Changes at a Nanobody Interface with a Marseillevirus DUF5858 Domain-Containing Protein

The target is the DUF5858 domain-containing protein from an unclassified Marseillevirus.

Target sequence: MFRVTQNIHFHLPDSDITIPFVFTKKEEVQEFCKFCDALFEDSEYVFEWEEESSGNVFSLNADVDTLVITVHNKTGLSVEWRLDVSRSVKRSFKGAKNNISKFLE

Starting nanobody, with residues numbered sequentially along the chain: QVQLQESGGGLVQAGGSLRLSCAASGGDPLFLQMAWFRQAPGKAREFAAGIYYASGKTDYEDSVKGRFTISRDNAKNTMYLQMNSLKPEDTAVYYCAAVDTGVGSRRKKEEDYDYWGKGTQVTVSS

Co-folded model of the target and the binder:
Amino acid sequence: MFRVTQNIHFHLPDSDITIPFVFTKKEEVQEFCKFCDALFEDSEYVFEWEEESSGNVFSLNADVDTLVITVHNKTGLSVEWRLDVSRSVKRSFKGAKNNISKFLE
Amino acid sequence: QVQLQESGGGLVQAGGSLRLSCAASGGDPLFLQMAWFRQAPGKAREFAAGIYYASGKTDYEDSVKGRFTISRDNAKNTMYLQMNSLKPEDTAVYYCAAVDTGVGSRRKKEEDYDYWGKGTQVTVSS
């Protein structure tokens, strides 16, 4: 059964956060890798997926200097993290990409 | 049995405005991305505007940017297209399209969408 979890930890000036990204399809891992590449190149890219067990929809939205992470639940409530795309943020996604890309063979 | 139904089309003079709606029924699906496509006479159906579920981020074809505004109401599974400053070249059948599951990435191609409405005619007279 295909199921991959990537806990991505962000060291921010005022706080640390960890966001678990769960993928149950190879195409989700493929799109995550494409998102990471866009982030490394400072390119715009949006990747959204439904997390199977919760039904929550996650969004990774790269917009040049800004990364917006959104979690949207079935009742319409959402949580948003707006991050500057720093070297630290890119390093976190590079580590995650390296770990997860092995599931693409 | 998910069905998409467009409404709001019609005849309007150049410079006018129309607001299209697309309502979903059957099954109450989650649409990760919804879009409007249009097909002008004798042409292929083409992407006009798209909107994401969670982020609400929008994307527009260059020819409509600044004149068209896409929006959605996730609670009602309804999408809207506000069309301002209409031109005769906007004359087309407008189709609602959606993807209900899987990966929501930038989708501008007809084959990227699983559900389609029957279309609504917009005619802009000069």
């Amino acid at each position: 059964m295909f199921r991959v979890t990537q806990n991505i930890h962000f060291h921010l000036p005022d706080s640390d956060i960890t966001i678990p990204f769960v993928f149950t399809k190879k195409e989700e891992v493929q799109e995550f890798c494409k998102f990471c590449d866009a982030l490394f190149e400072d390119s715009e890219y949006v990747f959204e997926w439904e997390e199977e067990s919760s039904g929550n929809v996650f969004s990774l939205n790269a917009d040049v200097d800004t990364l917006v992470i959104t979690v949207h639940n079935k009742t319409g409530l959402s949580v948003e993290w707006r991050l500057d795309v720093s070297r630290s943020v890119k390093r976190s996604f590079k580590g995650a990409k390296n770990n997860i890309s092995k599931f693409l063979e | 049995q998910v069905q998409l139904q467009e409404s709001g089309g019609g005849l309007v003079q150049a410079g006018g405005s129309l607001r299209l709606s697309c309502a979903a029924s059957g099954g109450d699906p989650l649409f990760l991305q919804m879009a409007w496509f249009r097909q002008a006479p004798g042409k292929a159906r083409e992407f006009a505007a798209g909107i994401y579920y969670a982020s609400g981020k929008t994307d527009y074809e260059d020819s409509v940017k600044g004149r068209f505004t896409i929006s959605r109401d996730n609670a009602k599974n309804t999408m809207y297209l506000q069309m301002n400053s209409l031109k005769p070249e906007d004359t087309a059948v407008y189709y609602c399209a959606a993807v209900d599951t899987g990966v929501g990435s930038r989708r501008k191609k007809e084959e990227d969408y699983d559900y389609w409405g029957k279309g609504t005619q917009v005619t802009v007279s000069s």

All structures and all changes in binding described here were computed, with a prediction model scoring each interface, and none was measured in the lab.

1. The first mutant combined Leu32Lys in CDR1 with Val103Ala in CDR3. In the starting nanobody, Leu32 lay against the target's Trp49 and Val57, while Val103 was in contact with Glu27, Glu28, Glu31 and Phe47 of the target. The mutant was predicted to bind far worse, so the starting nanobody remained the working design. The model could not place the mutant with confidence, which leaves its new contacts unknown. A likely reason is that lysine brought a charge to a largely nonpolar contact, although the pair does not show how much each change cost.

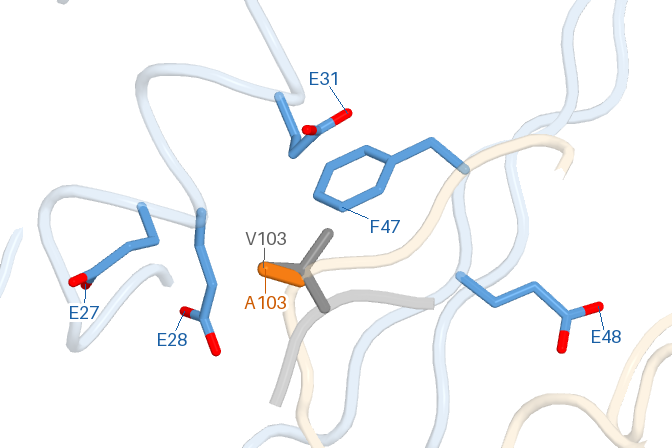
The Val103Ala change, with the old side chain in gray, the new one in orange, and target residues Glu27, Glu28, Glu31, Phe47 and Glu48 in blue. Dashes in these pictures mark polar contacts in a single prediction; the description keeps to bonds found in a majority of the models.

2. The next mutant carried two neighboring changes in CDR3, Gly104Leu and Ser105Thr. Gly104 had formed a backbone-to-backbone hydrogen bond with the target's Glu48, and Ser105 had made only light contact with Glu31, Tyr45 and Val46. By the score, the mutant was far inferior, and neither change was kept. No reliable placement emerged for either new residue. Glycine has no side chain, so leucine probably added bulk where the two backbones had met closely, but the part played by threonine cannot be separated.

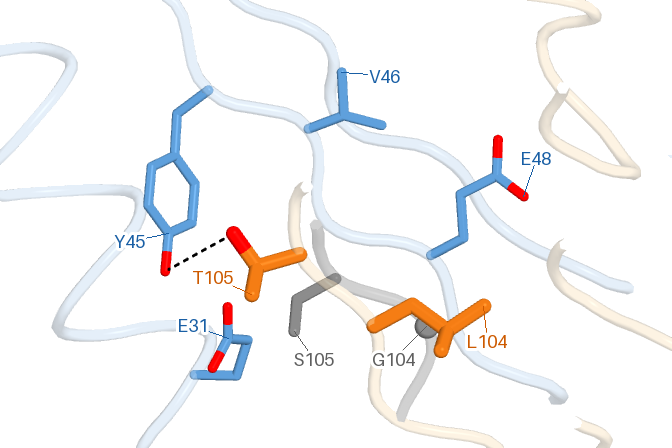
The Gly104Leu and Ser105Thr changes beside target residues Glu31, Tyr45, Val46 and Glu48.

3. Two CDR2 changes followed, Tyr52Pro and Gly56Arg. Tyr52 had rested against the target's Val46 and Glu48, whereas Gly56 had no steady contact with the target. Predicted affinity was far lower, and the working design stayed as it was. The mutant's position on the target was too uncertain to read any contacts from it. Proline lacks the broad aromatic ring that tyrosine had offered to Val46, which may explain part of the loss. Arginine at position 56 may also have contributed.

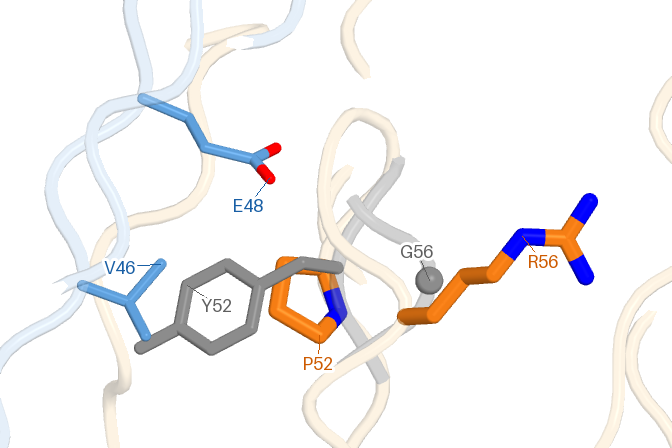
The Tyr52Pro and Gly56Arg changes, laid onto the earlier design's pose, near target residues Val46 and Glu48.

4. Here a single change was made in CDR2, Ser55Tyr. Ser55 had held the target's Glu48 in two ways, through a hydrogen bond from its backbone and another from its side chain. The mutant ranked worse than the working design and was set aside. Its modelled placement was not dependable, so the fate of those two bonds is unknown. Tyrosine also carries a hydroxyl group, but it is much larger than serine, and that extra size probably did not suit this small, close contact.

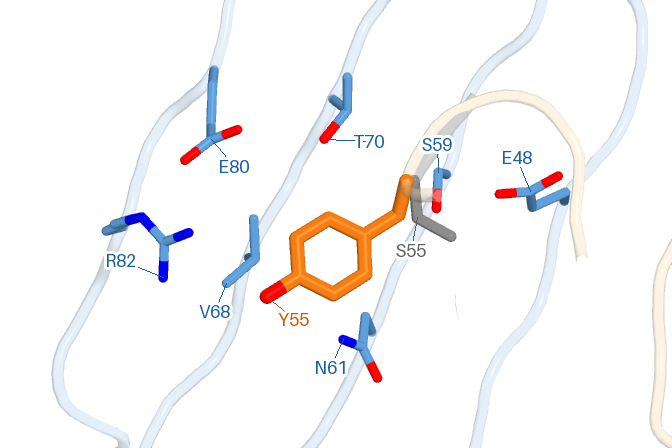
The Ser55Tyr change, with target residues Glu48, Ser59, Asn61, Val68, Thr70, Glu80 and Arg82 drawn.

5. This mutant joined Ser55Gly in CDR2 to Gly104Ser in CDR3. Both original residues met the target's Glu48: Ser55 through backbone and side-chain hydrogen bonds, and Gly104 through a bond between backbones. The modelled interaction became far weaker, and the working design was unchanged. Again, the model gave no trustworthy arrangement for the new residues. Glycine cannot replace the side-chain hydrogen bond of serine, which is a plausible source of loss, but serine at position 104 changed a second contact with Glu48 at the same time.

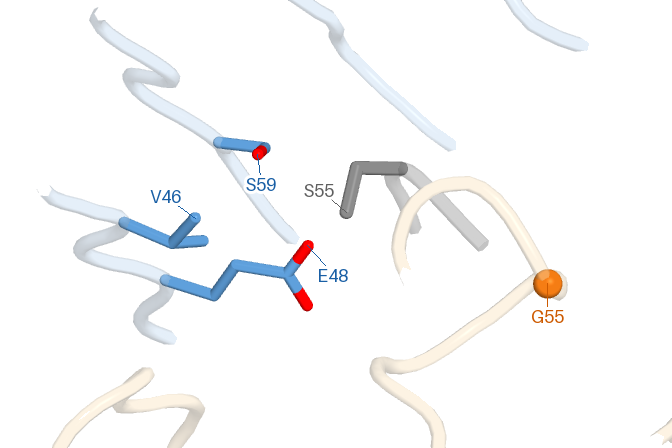
The Ser55Gly change, laid onto the earlier design's pose, near target residues Val46, Glu48 and Ser59.

6. Ser55Glu in CDR2 was then paired with Ser105Met in CDR3. As before, Ser55 had hydrogen-bonded to the target's Glu48 through both backbone and side chain, and Ser105 had lightly brushed Glu31, Tyr45 and Val46. The score placed this mutant far below the working design, which was retained. Its pose was too doubtful to yield contacts. Glutamate would put a negative charge close to the target's own negative Glu48, so repulsion is a reasonable inference. Whether methionine added to the damage is not known.

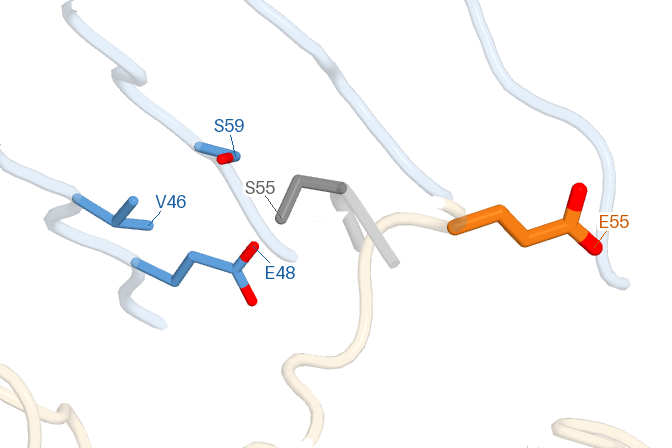
The Ser55Glu change, laid onto the earlier design's pose, near target residues Val46, Glu48 and Ser59.

7. Two adjacent CDR2 tyrosines were changed together, as Tyr52Phe and Tyr53Glu. Tyr52 had lain against the target's Val46 and Glu48. Tyr53 had used its backbone to hydrogen-bond with Glu48 while also contacting Val57 and His72. This mutant was predicted to bind far worse, and neither change was carried forward. The model offered no firm placement for the altered loop. Glutamate replaced a large aromatic side chain with an acid near the acidic Glu48, a likely handicap, though this mutant alone could not divide the blame.

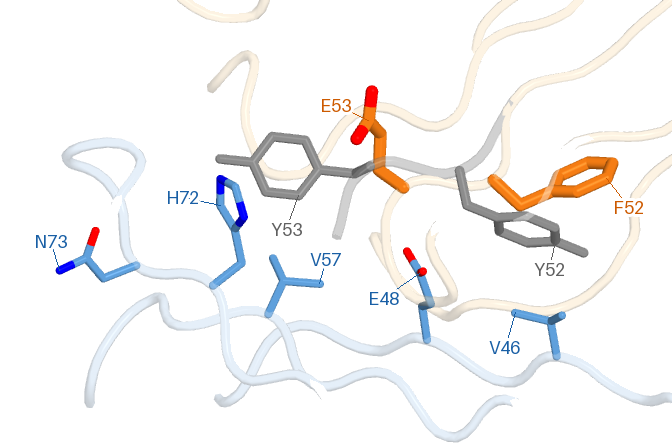
The Tyr52Phe and Tyr53Glu changes, laid onto the earlier design's pose, near target residues Val46, Glu48, Val57, His72 and Asn73.

8. Tyr52Phe was next made by itself. The change removes only the hydroxyl group from the CDR2 tyrosine that contacted the target's Val46 and Glu48. The mutant ranked better than the starting nanobody and became the working design. Phe52 kept contact with the same two target residues, so the contacts themselves do not account for the gain. One possibility is that the less polar ring was better suited to Val46. The result also suggests that Tyr53Glu, rather than Tyr52Phe, was the harmful member of the preceding pair.

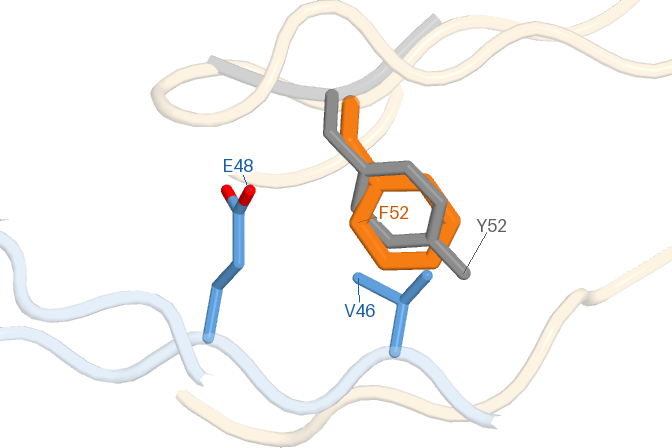
The Tyr52Phe change beside target residues Val46 and Glu48.

9. With Phe52 in place, Leu30Phe in CDR1 was combined with Tyr53Leu in CDR2. In this working design Leu30 touched the target's Glu50, while Tyr53 kept its backbone hydrogen bond to Glu48 and its contacts with Val57 and His72. Predicted affinity dropped by a large margin, so Leu30 and Tyr53 stayed. No confident contacts could be assigned to the mutant. Leucine lacks the aromatic ring of tyrosine, which may have weakened the contact near His72, but the effect of phenylalanine at position 30 remains unresolved.

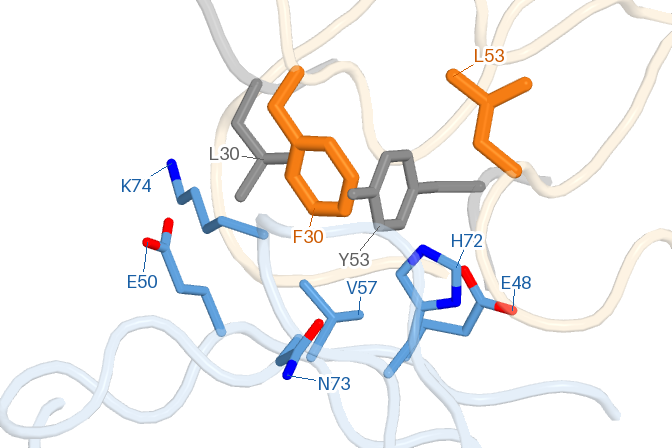
The Leu30Phe and Tyr53Leu changes near target residues Glu48, Glu50, Val57, His72, Asn73 and Lys74.

10. The next pair was Leu30Ile in CDR1 and Gly102Pro in CDR3. Leu30 had been in contact with the target's Glu50, and Gly102 had passed lightly over Lys25, Glu28, Phe47, Glu48 and Trp49. By the score, this mutant was superior, and both changes entered the working design. Ile30 now touched Val57 as well as Glu50, and Pro102 settled against Glu27 and Glu28. Proline has a side chain and a stiffer backbone than glycine, which may have favored a firmer contact, but the improvement belongs to the pair.

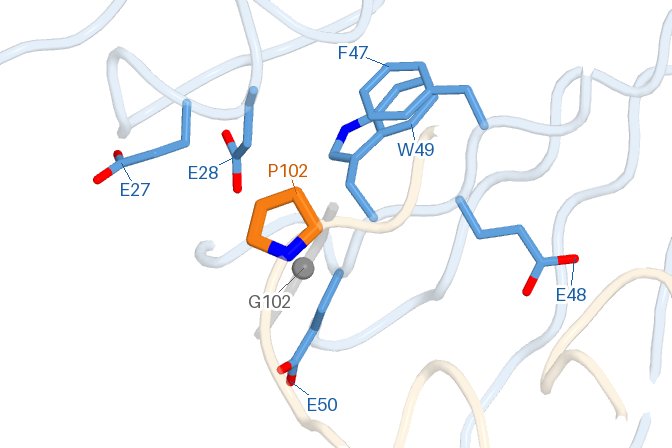
The Gly102Pro change near target residues Glu27, Glu28, Phe47, Glu48, Trp49 and Glu50.

11. Val103Asn was tested alone in CDR3. In the updated working design, Val103 was linked to the target's Glu48 by a hydrogen bond between backbones. The mutant was predicted to bind about equally well, and valine was retained. Asn103 no longer showed that bond and only grazed the target's Glu31. The contacts do not explain why losing the bond had so little effect, but the result suggests that a nonpolar side chain was not essential at this position.

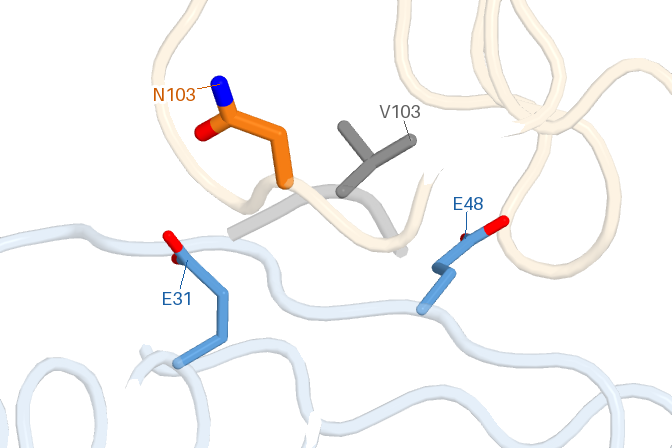
The Val103Asn change near target residues Glu31 and Glu48.

12. Gly104Val altered the neighboring CDR3 position. Gly104 was now hydrogen-bonding through its backbone to the target's Glu31 and Tyr45. The modelled interaction became far weaker, and glycine was kept. Val104 still lay against Glu31 and Tyr45, and Ser105 even gained a backbone-to-backbone hydrogen bond with Val46. The contact list therefore does not explain the loss. The added bulk of valine may have strained a spot that suited glycine, an inference that agrees with the poor result for leucine here.

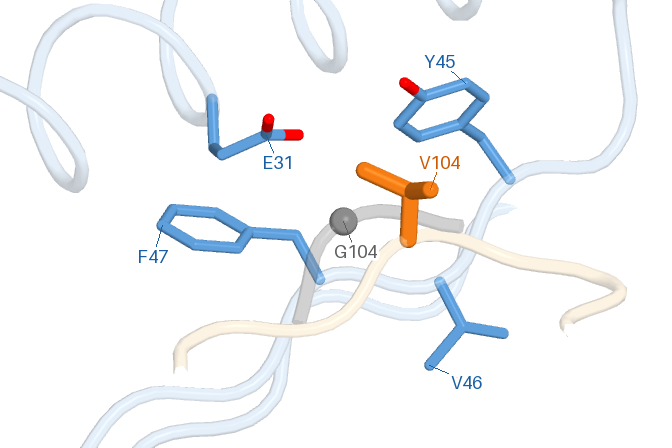
The Gly104Val change near target residues Glu31, Tyr45, Val46 and Phe47.

13. Val103Asn returned, this time with Ser105Gly, also in CDR3. Val103 had its backbone bond with the target's Glu48, and Ser105 made slight contact with Glu31, Tyr45 and Val46. The score showed essentially no difference, and the working design kept both original residues. Asn103 touched Glu31 only weakly, while Gly105 formed a backbone-to-backbone hydrogen bond with Val46. Glycine's small size may have allowed that close approach, but the new bond brought no clear predicted benefit in this combination.

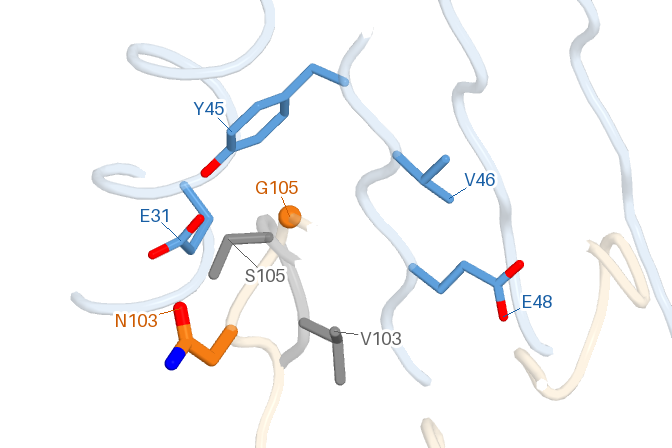
The Val103Asn and Ser105Gly changes near target residues Glu31, Tyr45, Val46 and Glu48.

14. The following mutant paired Val103Lys with Ser105Gly. The original contacts were the same: a backbone bond from Val103 to the target's Glu48 and a light touch by Ser105 on Glu31, Tyr45 and Val46. This mutant ranked better, and both changes were carried forward. Lys103 made slight contact with Glu31, Gly105 bonded through its backbone to Val46, and Leu32 gained contact with Glu48. Since the asparagine version with the same Gly105 had shown no gain, lysine seems to have made the difference, perhaps because its positive charge suited the nearby acids.

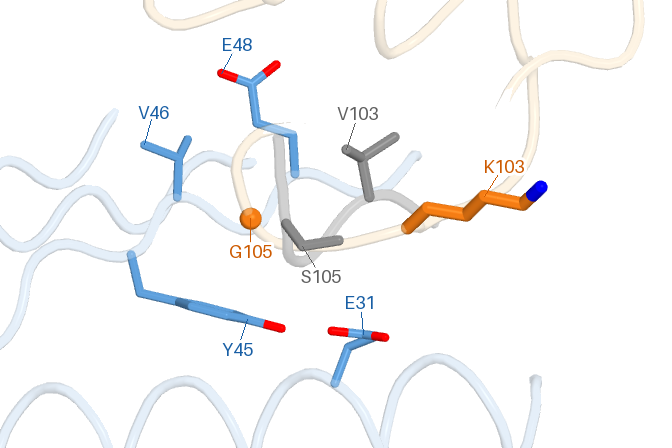
The Val103Lys and Ser105Gly changes near target residues Glu31, Tyr45, Val46 and Glu48.

15. Leu32Lys in CDR1 was now joined by Pro102Arg in CDR3. Leu32 contacted the target's Glu48, Trp49 and Val57, and Pro102 rested against Glu27 and Glu28. The mutant was far inferior by the score, leaving the working design unchanged. No secure placement was found for either new side chain. Lysine's charge probably fitted poorly beside Trp49 and Val57, as in the earlier pair containing this change. Arginine's opposite charge to Glu27 and Glu28 did not rescue the mutant, and its own effect is unknown.

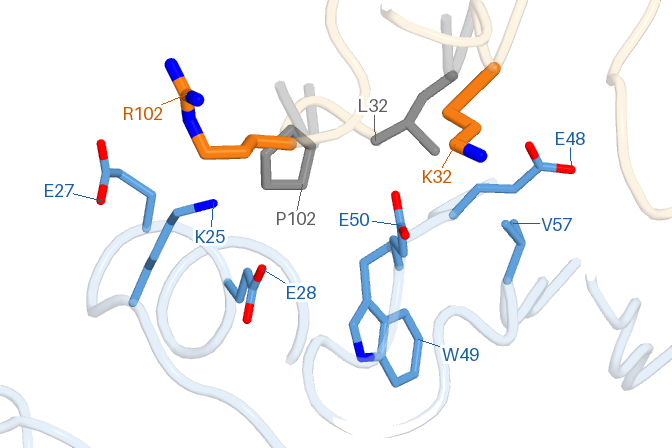
The Leu32Lys and Pro102Arg changes near target residues Lys25, Glu27, Glu28, Glu48, Trp49, Glu50 and Val57.

16. Asp28Ala was made alone in CDR1. Asp28 had formed a salt bridge with the target's Lys74. Predicted affinity was practically unchanged, and aspartate stayed in the working design. Ala28 had no steady contact with the target, as expected for a small side chain without charge. The salt bridge therefore appears to have added little to the predicted binding, perhaps because the attraction was offset by the cost of taking both charges out of water.

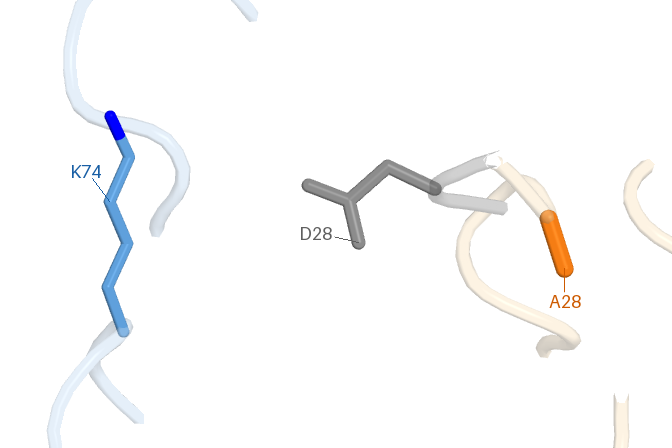
The Asp28Ala change near target residue Lys74.

The best design overall was the working design that entered this last comparison. It carried Leu30Ile, Tyr52Phe, Gly102Pro, Val103Lys and Ser105Gly, and it was predicted to bind far better than the starting nanobody.

Final design: QVQLQESGGGLVQAGGSLRLSCAASGGDPIFLQMAWFRQAPGKAREFAAGIFYASGKTDYEDSVKGRFTISRDNAKNTMYLQMNSLKPEDTAVYYCAAVDTPKGGRRKKEEDYDYWGKGTQVTVSS

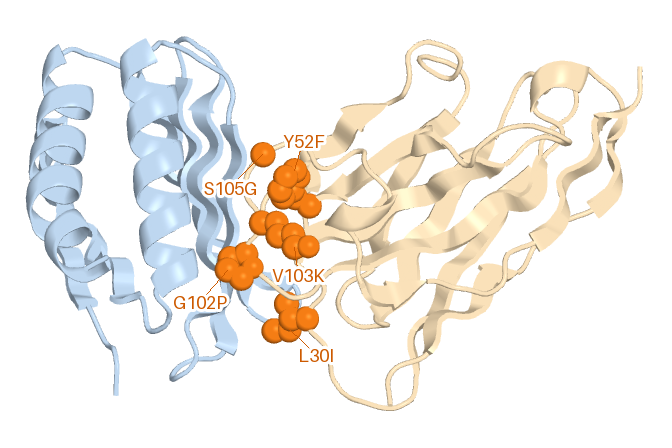
The whole final complex, with the target in pale blue, the nanobody in pale orange, and side chains that differ from the start shown as orange spheres.

What this target wants from a binder

The predictions favor a nanobody that lays CDR2 and CDR3 along the target strand containing Tyr45 to Glu50, while CDR1 covers Trp49, Glu50 and Val57. At position 52, they favor a flat aromatic side chain against Val46, with phenylalanine ahead of tyrosine. Tyrosine is the safer choice at 53, since both mutants that replaced it did far worse, though each carried a second change. Serine suits 55, where it meets Glu48 through backbone and side chain. Tyrosine alone was worse there, and glycine and glutamate failed in pairs.

In CDR1, a nonpolar residue at 32 is favored, because lysine appeared in two failed pairs, though never alone. Isoleucine at 30 and proline at 102 are supported only together. In CDR3, glycine at 104 has the firmest support: valine alone was far worse, and leucine and serine failed in pairs. Position 103 is more tolerant, and lysine looks useful there when glycine occupies 105. The salt bridge from Asp28 seems dispensable.

The main things to avoid are bulk at 104, an oversized side chain at 55, and added negative charge near Glu48. Positive charge may help beside the target's acidic helix, but its position matters, and a longer list of contacts does not guarantee a better prediction.